# Side-chain swaps in a nanobody against a bacterial carrier domain

The target is a bacterial carrier domain-containing protein, of which the sequence used here may represent a single domain. The binding site is largely helical, with a few loop residues, and mixes hydrophobic side chains with acidic ones.

Target sequence: MSEKIFVPPHTETEQILVRLWQELLDRDRISIEDNFFELGGDSLLAIQLTTKIKNTFQIELPIEKLLQATTITKLAEAIEEIIFAEIAALDEAEAEQLSQSNGF

Starting nanobody: QVQLVESGGGLVQAEGSLRLSCLVSGDNFAGLALGWYRQAPGKQREFVARIAILNEIKYADSVRGRFTISKDNSKKTLYLQMGSLQPEDTAVYYCRLLQRGGYWGQGTQVTVSS

Predicted complex (target, then binder):
């Protein structure tokens, strides 16, 4: 087990989050396993990050979820979960609409 | 505020092809889940295709094998390549953002003549 291995971003979500963290924390090197608060993040920067995420991904991300997702890996998973849940809700609504339109 | 502007519609003969484009305004394109829907006269708007984050792609059964959805992050553009077009494909085609309850473009008309 290597605690100091740099882990580069693998997904588009992670790539975007690395860029947001680089800008917000003024750091060139961000591993997706780095802890936001150990890199110099604080509550003000976390609030600013929430705003950047809402504008970037067009989702509502509660600050409480962001504070629990202290690495880019965890934060990307939380964002993806929200997006896929919204898509699933659209799929359910579409299926319900088709069932109703076929009545009679 | 994200804005979606569709283009590339028009009149085409049966068995022809068209490529629709949807230009997405905003700070970031790559993090968006986007799709195409269509509405034929007198019918409800229906799903055509989507591409979500992590490159998850889904097609309606009626277009699978004939239509291809894709995106170009550098141009902030979503595409729908439509082949083997039939008169039943005649509709207004809409680009849609799939987050935040869905957000619609204004649409582009596709008319397929026999």
């Amino acid at each position: 087990m290597s605690e100091k291995i740099f882990v580069p971003p693998h997904t588009e979500t992670e790539q975007i989050l690395v860029r947001l963290w680089q800008e917000l924390l003024d750091r060139d090197r961000i591993s997706i396993e780095d802890n936001f608060f150990e890199l110099g993040g604080d509550s003000l920067l976390a609030i600013q990050l929430t705003t950047k995420i809402k504008n970037t991904f067009q989702i509502e991300l509660p600050i409480e979820k962001l504070l629990q997702a202290t690495t880019i890996t965890k934060l990307a998973e939380a964002i993806e979960e929200i997006i896929f849940a919204e898509i699933a809700a659209l799929d359910e609504a579409e299926a319900e609409q088709l069932s109703q339109s076929n009545g009679f | 505020q994200v804005q979606l502007v569709e283009s590339g519609g028009g009149l085409v003969q049966a068995e022809g092809s068209l490529r629709l484009s949807c230009l997405v305004s905003g700070d970031n394109f790559a993090g968006l889940a986007l799709g195409w829907y269509r509405q034929a006269p007198g019918k409800q708007r229906e799903f055509v295709a989507r591409i979500a984050i992590l490159n998850e792609i889904k097609y309606a059964d009626s277009v699978r094998g004939r239509f291809t959805i894709s995106k170009d992050n550098s141009k902030k553009t979503l595409y729908l390549q439509m082949g083997s077009l039939q008169p039943e494909d005649t509709a207004v085609y809409y680009c849609r953002l799939l987050q935040r309850g869905g957000y619609w473009g204004q649409g582009t008309q596709v008319t397929v003549s026999s």

Nothing here rests on a binding measurement; every structure and outcome is computed. Residues are numbered sequentially along each chain, without an antibody numbering scheme.

In the starting model, the binder's CDR1 lies against target Glu12 and the stretch from Thr56 to Gln58. CDR2 covers the helical face running from Glu80 to Asp91, while CDR3 reaches both that face and the loop at Gln58. Each design is built from the current lead, initially the starting nanobody, and compared with it.

## 1. A30D

The A30D swap in CDR1 is predicted to be tolerated, and the current lead stays as it is. Binder Ala30 packs against target Glu12. Aspartate keeps that contact and adds one with Ile16, but brings a negative charge close to the glutamate. The extra packing and the repulsion may roughly cancel.

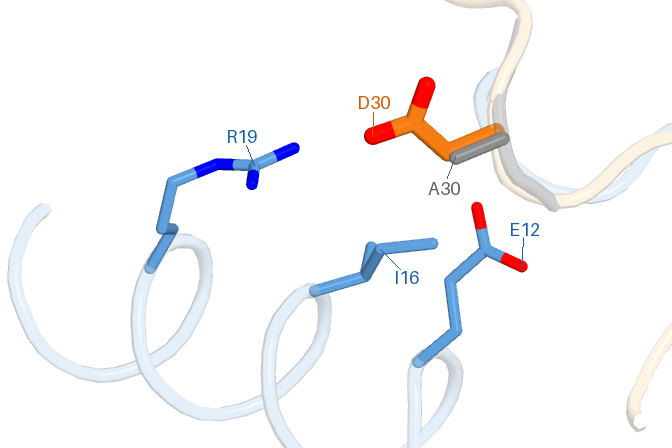
A30D beside target Glu12, Ile16 and Arg19, with the old side chain gray, the new one orange and target residues blue. Throughout, dashed lines are the polar contacts of just the one model drawn; a bond that most other predictions lack is treated as absent in the text.

## 2. L54Y

L54Y, in CDR2, is predicted to be damaging. Binder Leu54 rests on target Thr11, Glu80 and Phe84. Tyrosine keeps the first two and hydrogen-bonds to Glu80, but gives up Phe84, while binder Gln99 loses target Ile59. An exposed hydrogen bond is probably poor compensation for the lost hydrophobic packing.

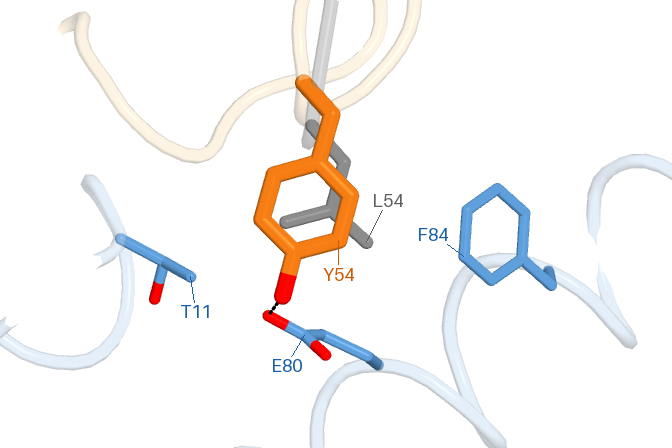
L54Y with target Thr11, Glu80 and Phe84.

## 3. R50H

For R50H, also in CDR2, the predicted effect is damaging. Binder Arg50 packs on target Ile87 and forms a salt bridge with Asp91. Histidine, shorter and mostly uncharged, makes no lasting contact, which suggests that reach and positive charge matter here. Binder Gln44 gains a hydrogen bond to target Ser101, but CDR3 loses some packing on target Gln58 and Ile59.

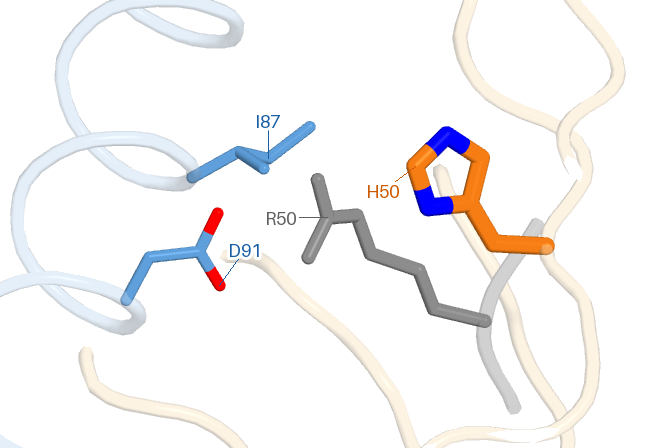
R50H with target Ile87 and Asp91.

## 4. A33F

The CDR1 swap A33F is predicted to be severely damaging. Binder Ala33 only grazes target Ile83 and Ile87, and with phenylalanine the complex can no longer be modelled reliably. The gap over these isoleucines is probably too narrow for an aromatic ring.

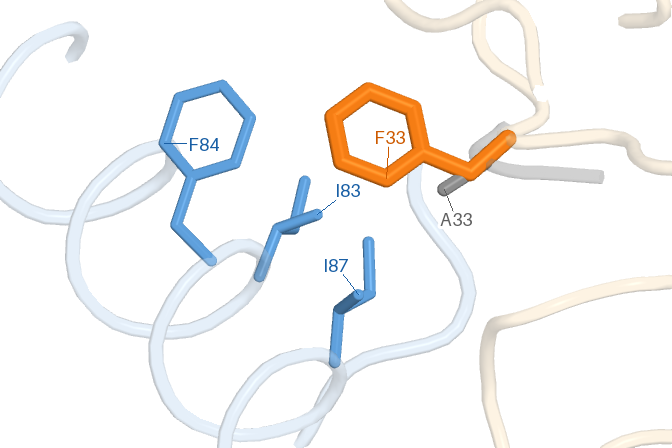
A33F with target Ile83, Phe84 and Ile87.

## 5. G101A

G101A, in CDR3, is predicted to be advantageous, and this design becomes the current lead. Binder Gly101 brushes target Leu90, whereas alanine makes no persistent contact. The backbone of binder Arg45 gains a hydrogen bond to target Gln97, while binder Leu98 loses its packing on Ile87 and binder Arg100 its packing on Gln58. These changes do not clearly explain the gain; alanine may help by restricting the loop's flexibility.

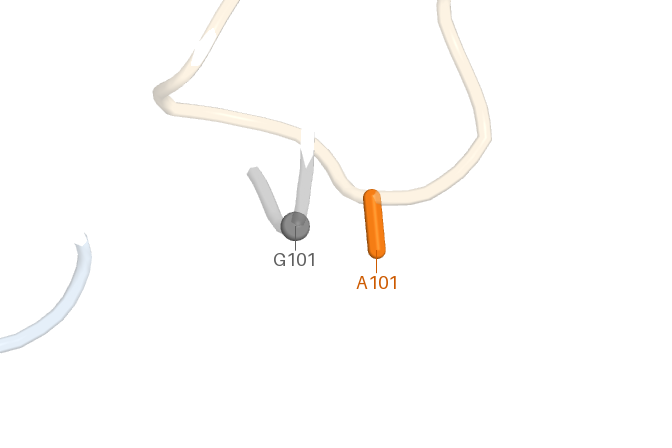
G101A, with no target residue near enough to be drawn.

## 6. A30D + G31A + R100G

Together, A30D + G31A + R100G are predicted to be advantageous, and all three pass into the current lead. In CDR1, Asp30 packs on target Ile16 despite the nearby charge of Glu12, and Ala31 rests on target Thr56 and Phe57, where glycine made only glancing contacts. In CDR3, Arg100 packs on target Glu60, whereas Gly100 hydrogen-bonds through its backbone to Glu86 and to the backbone of Gln58. Binder Leu32 and Arg96 lose their packing on target Gln58 and Leu90, respectively.

A closer fit of both loops is plausible. A30D alone was neutral earlier, but no single swap can be credited.

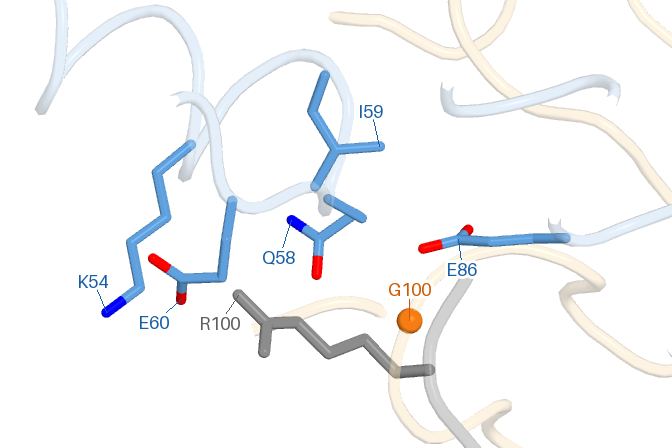
R100G with target Lys54, Gln58, Ile59, Glu60 and Glu86.

## 7. L98A

Shortening a CDR3 side chain with L98A is predicted to be strongly damaging. Binder Leu98 packs against target Leu90, while alanine merely skims Glu86, Ile87 and Leu90. Binder Tyr37 gains contact with target Glu94, and binder Asp30 loses Ile16. The leucine pair appears to be a hydrophobic anchor that a methyl group cannot replace.

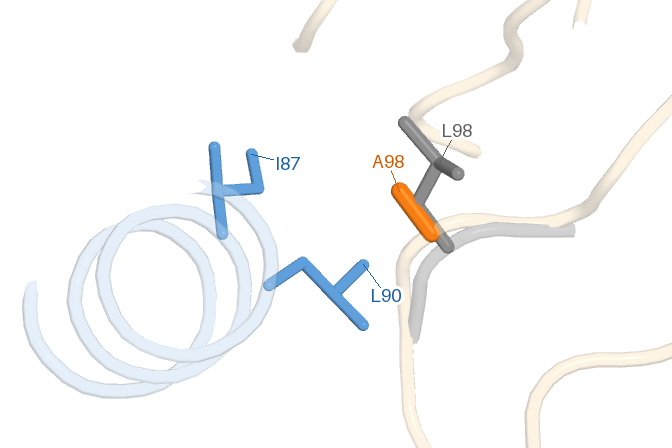
L98A with target Ile87 and Leu90.

## 8. R96F

A heavily damaging effect is predicted for R96F in CDR3. Binder Arg96 scarcely meets target Leu90. Phenylalanine does pack on it, but the nanobody docks differently. The new hydrophobic contact therefore belongs to another arrangement, perhaps because arginine is needed to support the original one.

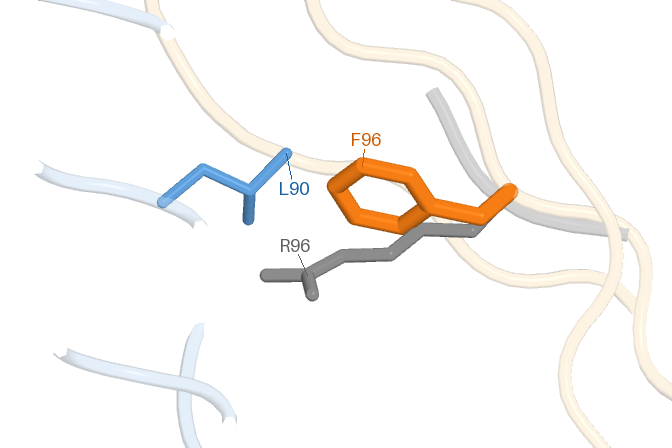
R96F with target Leu90, the old binder superposed on the new pose.

## 9. L54I

Though chemically conservative, L54I is predicted to be damaging. Of the three target residues that binder Leu54 covers, isoleucine keeps Phe84 and loses Thr11 and Glu80. Neighbouring binder Ile53 trades Glu80 and Phe84 for Phe57, while binder Arg96 and Gln99 gain packing on target Leu90 and Ile59. With tyrosine also disfavored, leucine's shape seems to matter, since only it spans all three partners.

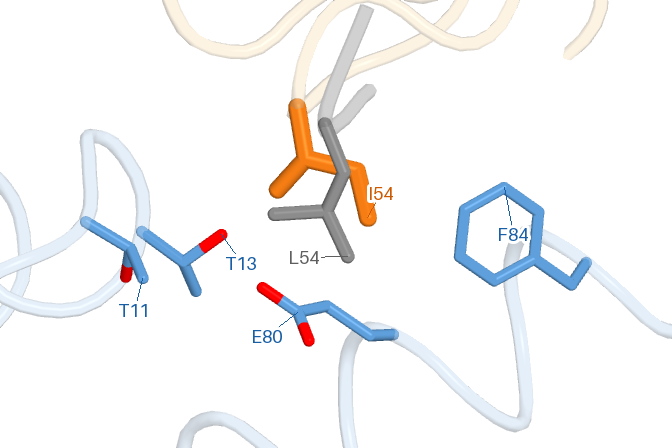
L54I with target Thr11, Thr13, Glu80 and Phe84.

## 10. D30W + K58N + R96I

The combination D30W + K58N + R96I, spread over all three CDRs, is predicted to be severely damaging, and no dependable pose emerges. Tryptophan adds bulk where binder Asp30 meets target Ile16. Asparagine removes the charge that binder Lys58 uses for salt bridges with target Asp91 and Glu94. Isoleucine replaces binder Arg96 near target Leu90. Any of these could contribute.

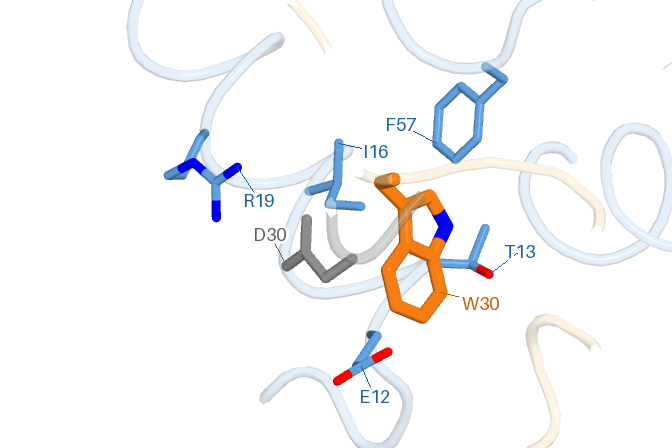
D30W with target Glu12, Thr13, Ile16, Arg19 and Phe57, the variant superposed on the earlier design's pose.

## 11. D30A + E56D + G100R

D30A + E56D + G100R, which restores two starting residues and shortens a CDR2 side chain, is predicted to be damaging. Binder Ala30 removes the like-charge pairing with target Glu12 but hardly reaches Ile16. Binder Asp56 packs on target Phe84, as glutamate does. Binder Arg100 packs on and hydrogen-bonds to target Gln58, but lacks glycine's backbone bonds to Gln58 and Glu86, while binder Arg96 regains target Leu90. Those lost bonds are a possible cause, though the swaps cannot be separated.

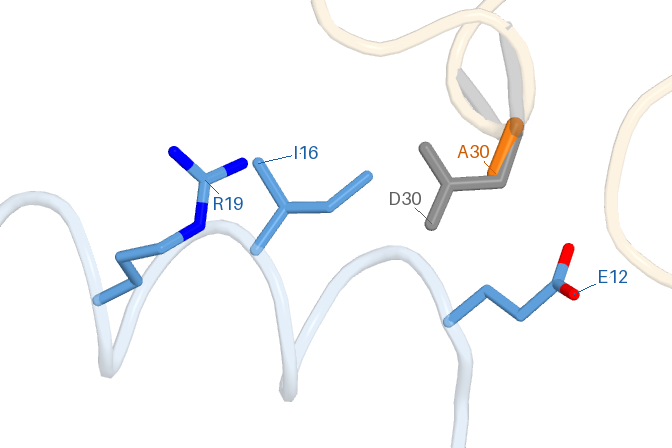
D30A with target Glu12, Ile16 and Arg19.

## 12. L98S

L98S is likewise predicted to be damaging, and by a wide margin. Serine makes only marginal contact with target Leu90, on which binder Leu98 packs, and the nanobody adopts a different pose. As with alanine, a small side chain seems unable to hold CDR3 against this hydrophobic spot.

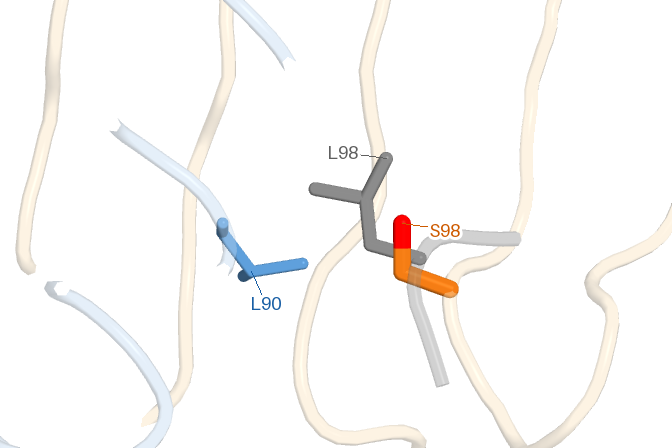
L98S with target Leu90, the old binder superposed on the new pose.

## 13. L32Y + R50F + L98M

With L32Y + R50F + L98M, the prediction is severely damaging, leaving no reliable model of the complex. Tyrosine enlarges binder Leu32, which lies loosely by target Thr56 and Gln58. Phenylalanine cannot supply binder Arg50's salt bridge to target Asp91, and the more flexible methionine replaces binder Leu98 on target Leu90. Earlier single swaps show positions 50 and 98 to be sensitive, but the responsibility here is unresolved.

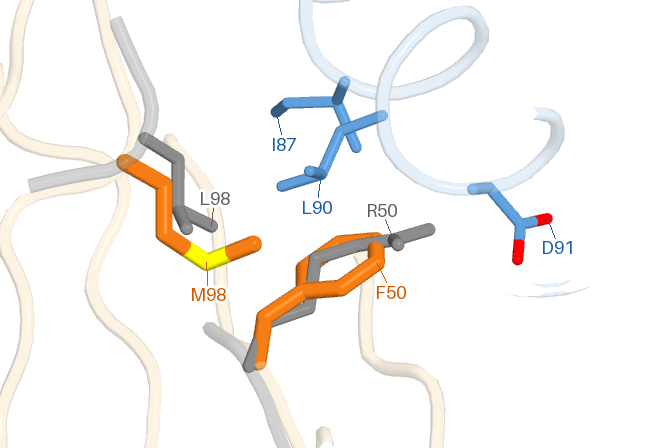
L98M and R50F with target Ile87, Leu90 and Asp91.

## 14. A33S

The small CDR1 swap A33S is predicted to be advantageous and joins the current lead. Binder Ala33 lightly touches target Ile87, and serine lightly touches both Ile83 and Ile87. So minor a difference does not account for the gain. Serine does, however, stay compact in a space that apparently excludes phenylalanine.

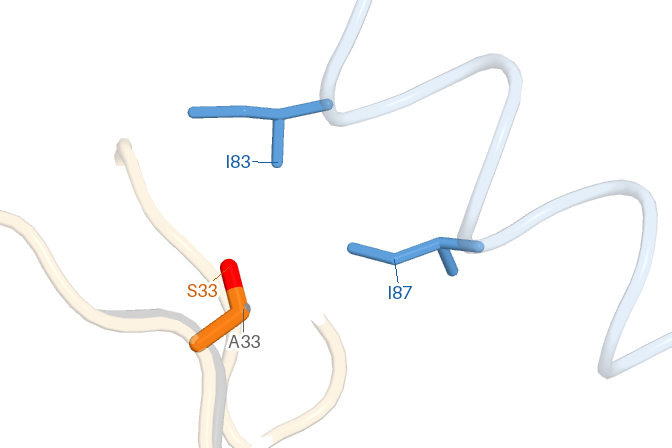
A33S with target Ile83 and Ile87.

## 15. R96I

On its own, R96I is predicted to be strongly damaging. Isoleucine loses binder Arg96's faint contact with target Leu90. In the framework, binder Arg45 loses its backbone hydrogen bond to target Gln97, and binder Phe47 its packing on Glu94. Since phenylalanine is also costly at position 96, arginine probably acts indirectly, by shaping CDR3 or offering positive charge to an acidic surface.

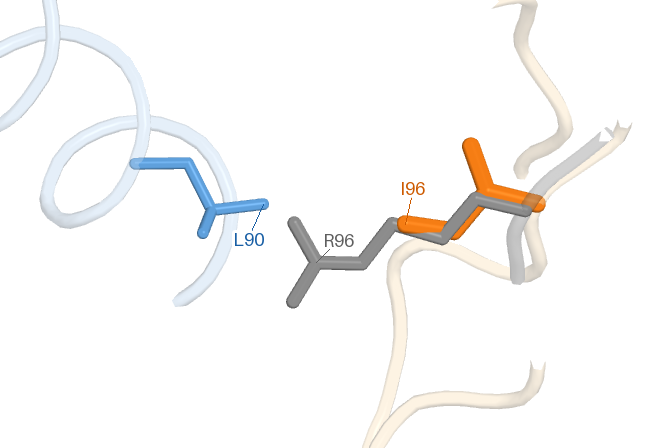
R96I with target Leu90.

## 16. R50K + L54P + G100L

R50K + L54P + G100L is predicted to be very damaging. Binder Lys50 preserves arginine's contacts with target Ile87 and Asp91, and binder Leu100 keeps glycine's backbone bonds while adding packing on target Glu60. Binder Pro54, however, retains only target Glu80, losing Thr11 and Phe84.

Elsewhere, binder Arg45, Phe47 and Ile53 lose contacts, while binder Tyr37 and Arg96 gain some, including a salt bridge from Arg96 to target Glu94. Proline is a plausible culprit given the other results at position 54, but its effect is not isolated.

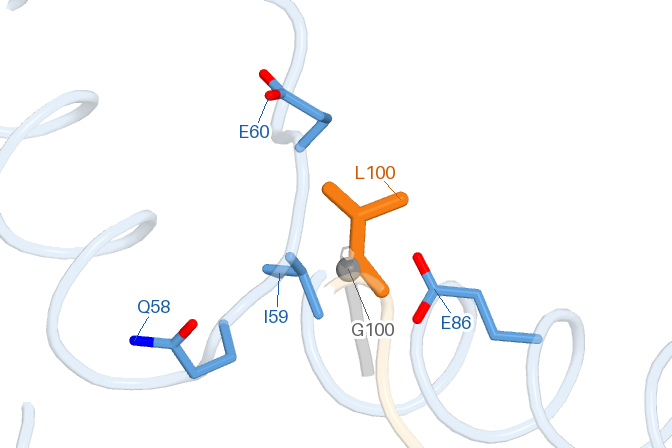
G100L with target Gln58, Ile59, Glu60 and Glu86.

## What the target wants from a binder

The best design overall is design 14, which carries A30D + G31A + A33S + R100G + G101A. It is predicted to be far better than the starting nanobody, with a confidently modelled interface.

Final nanobody: QVQLVESGGGLVQAEGSLRLSCLVSGDNFDALSLGWYRQAPGKQREFVARIAILNEIKYADSVRGRFTISKDNSKKTLYLQMGSLQPEDTAVYYCRLLQGAGYWGQGTQVTVSS

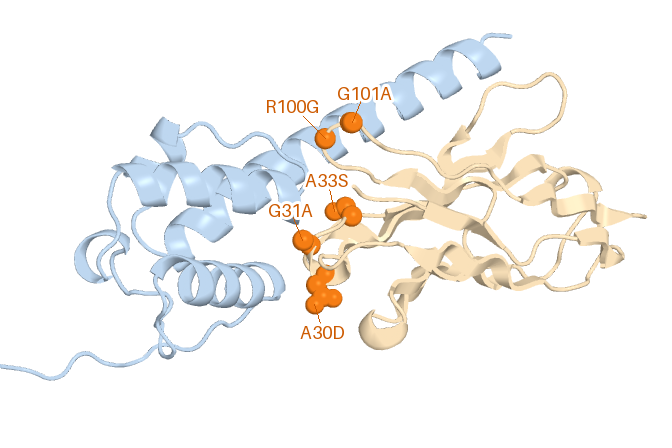
The final complex, with the target pale blue, the binder pale orange and side chains that differ from the start as orange spheres.

The predictions favor well-fitted aliphatic side chains along the target's helical face: binder Leu98 on Leu90, Leu54 across Thr11, Glu80 and Phe84, and Ile53 on Glu80, Ile83 and Phe84. They favor long, positively charged residues near target Asp91, supplied by binder Arg50 and Lys58, and they favor keeping binder Arg96 despite its sparse contacts. Binder Lys71 and Asn73 pair with target Glu12, and binder Gln99 bonds to the backbone of Phe57, although these three and Ile53 were never varied.

Small residues are preferred where the binder's loops approach the target, with serine at binder position 33 and alanine at 101. Asp30, Ala31 and Gly100 are supported as a group, with Ala31 on target Thr56 and Phe57 and the Gly100 backbone bonded to Gln58 and Glu86. The predictions argue against an aromatic ring at binder position 33, histidine at 50, reshaping Leu54, hydrophobic replacements for Arg96 and shrinking Leu98.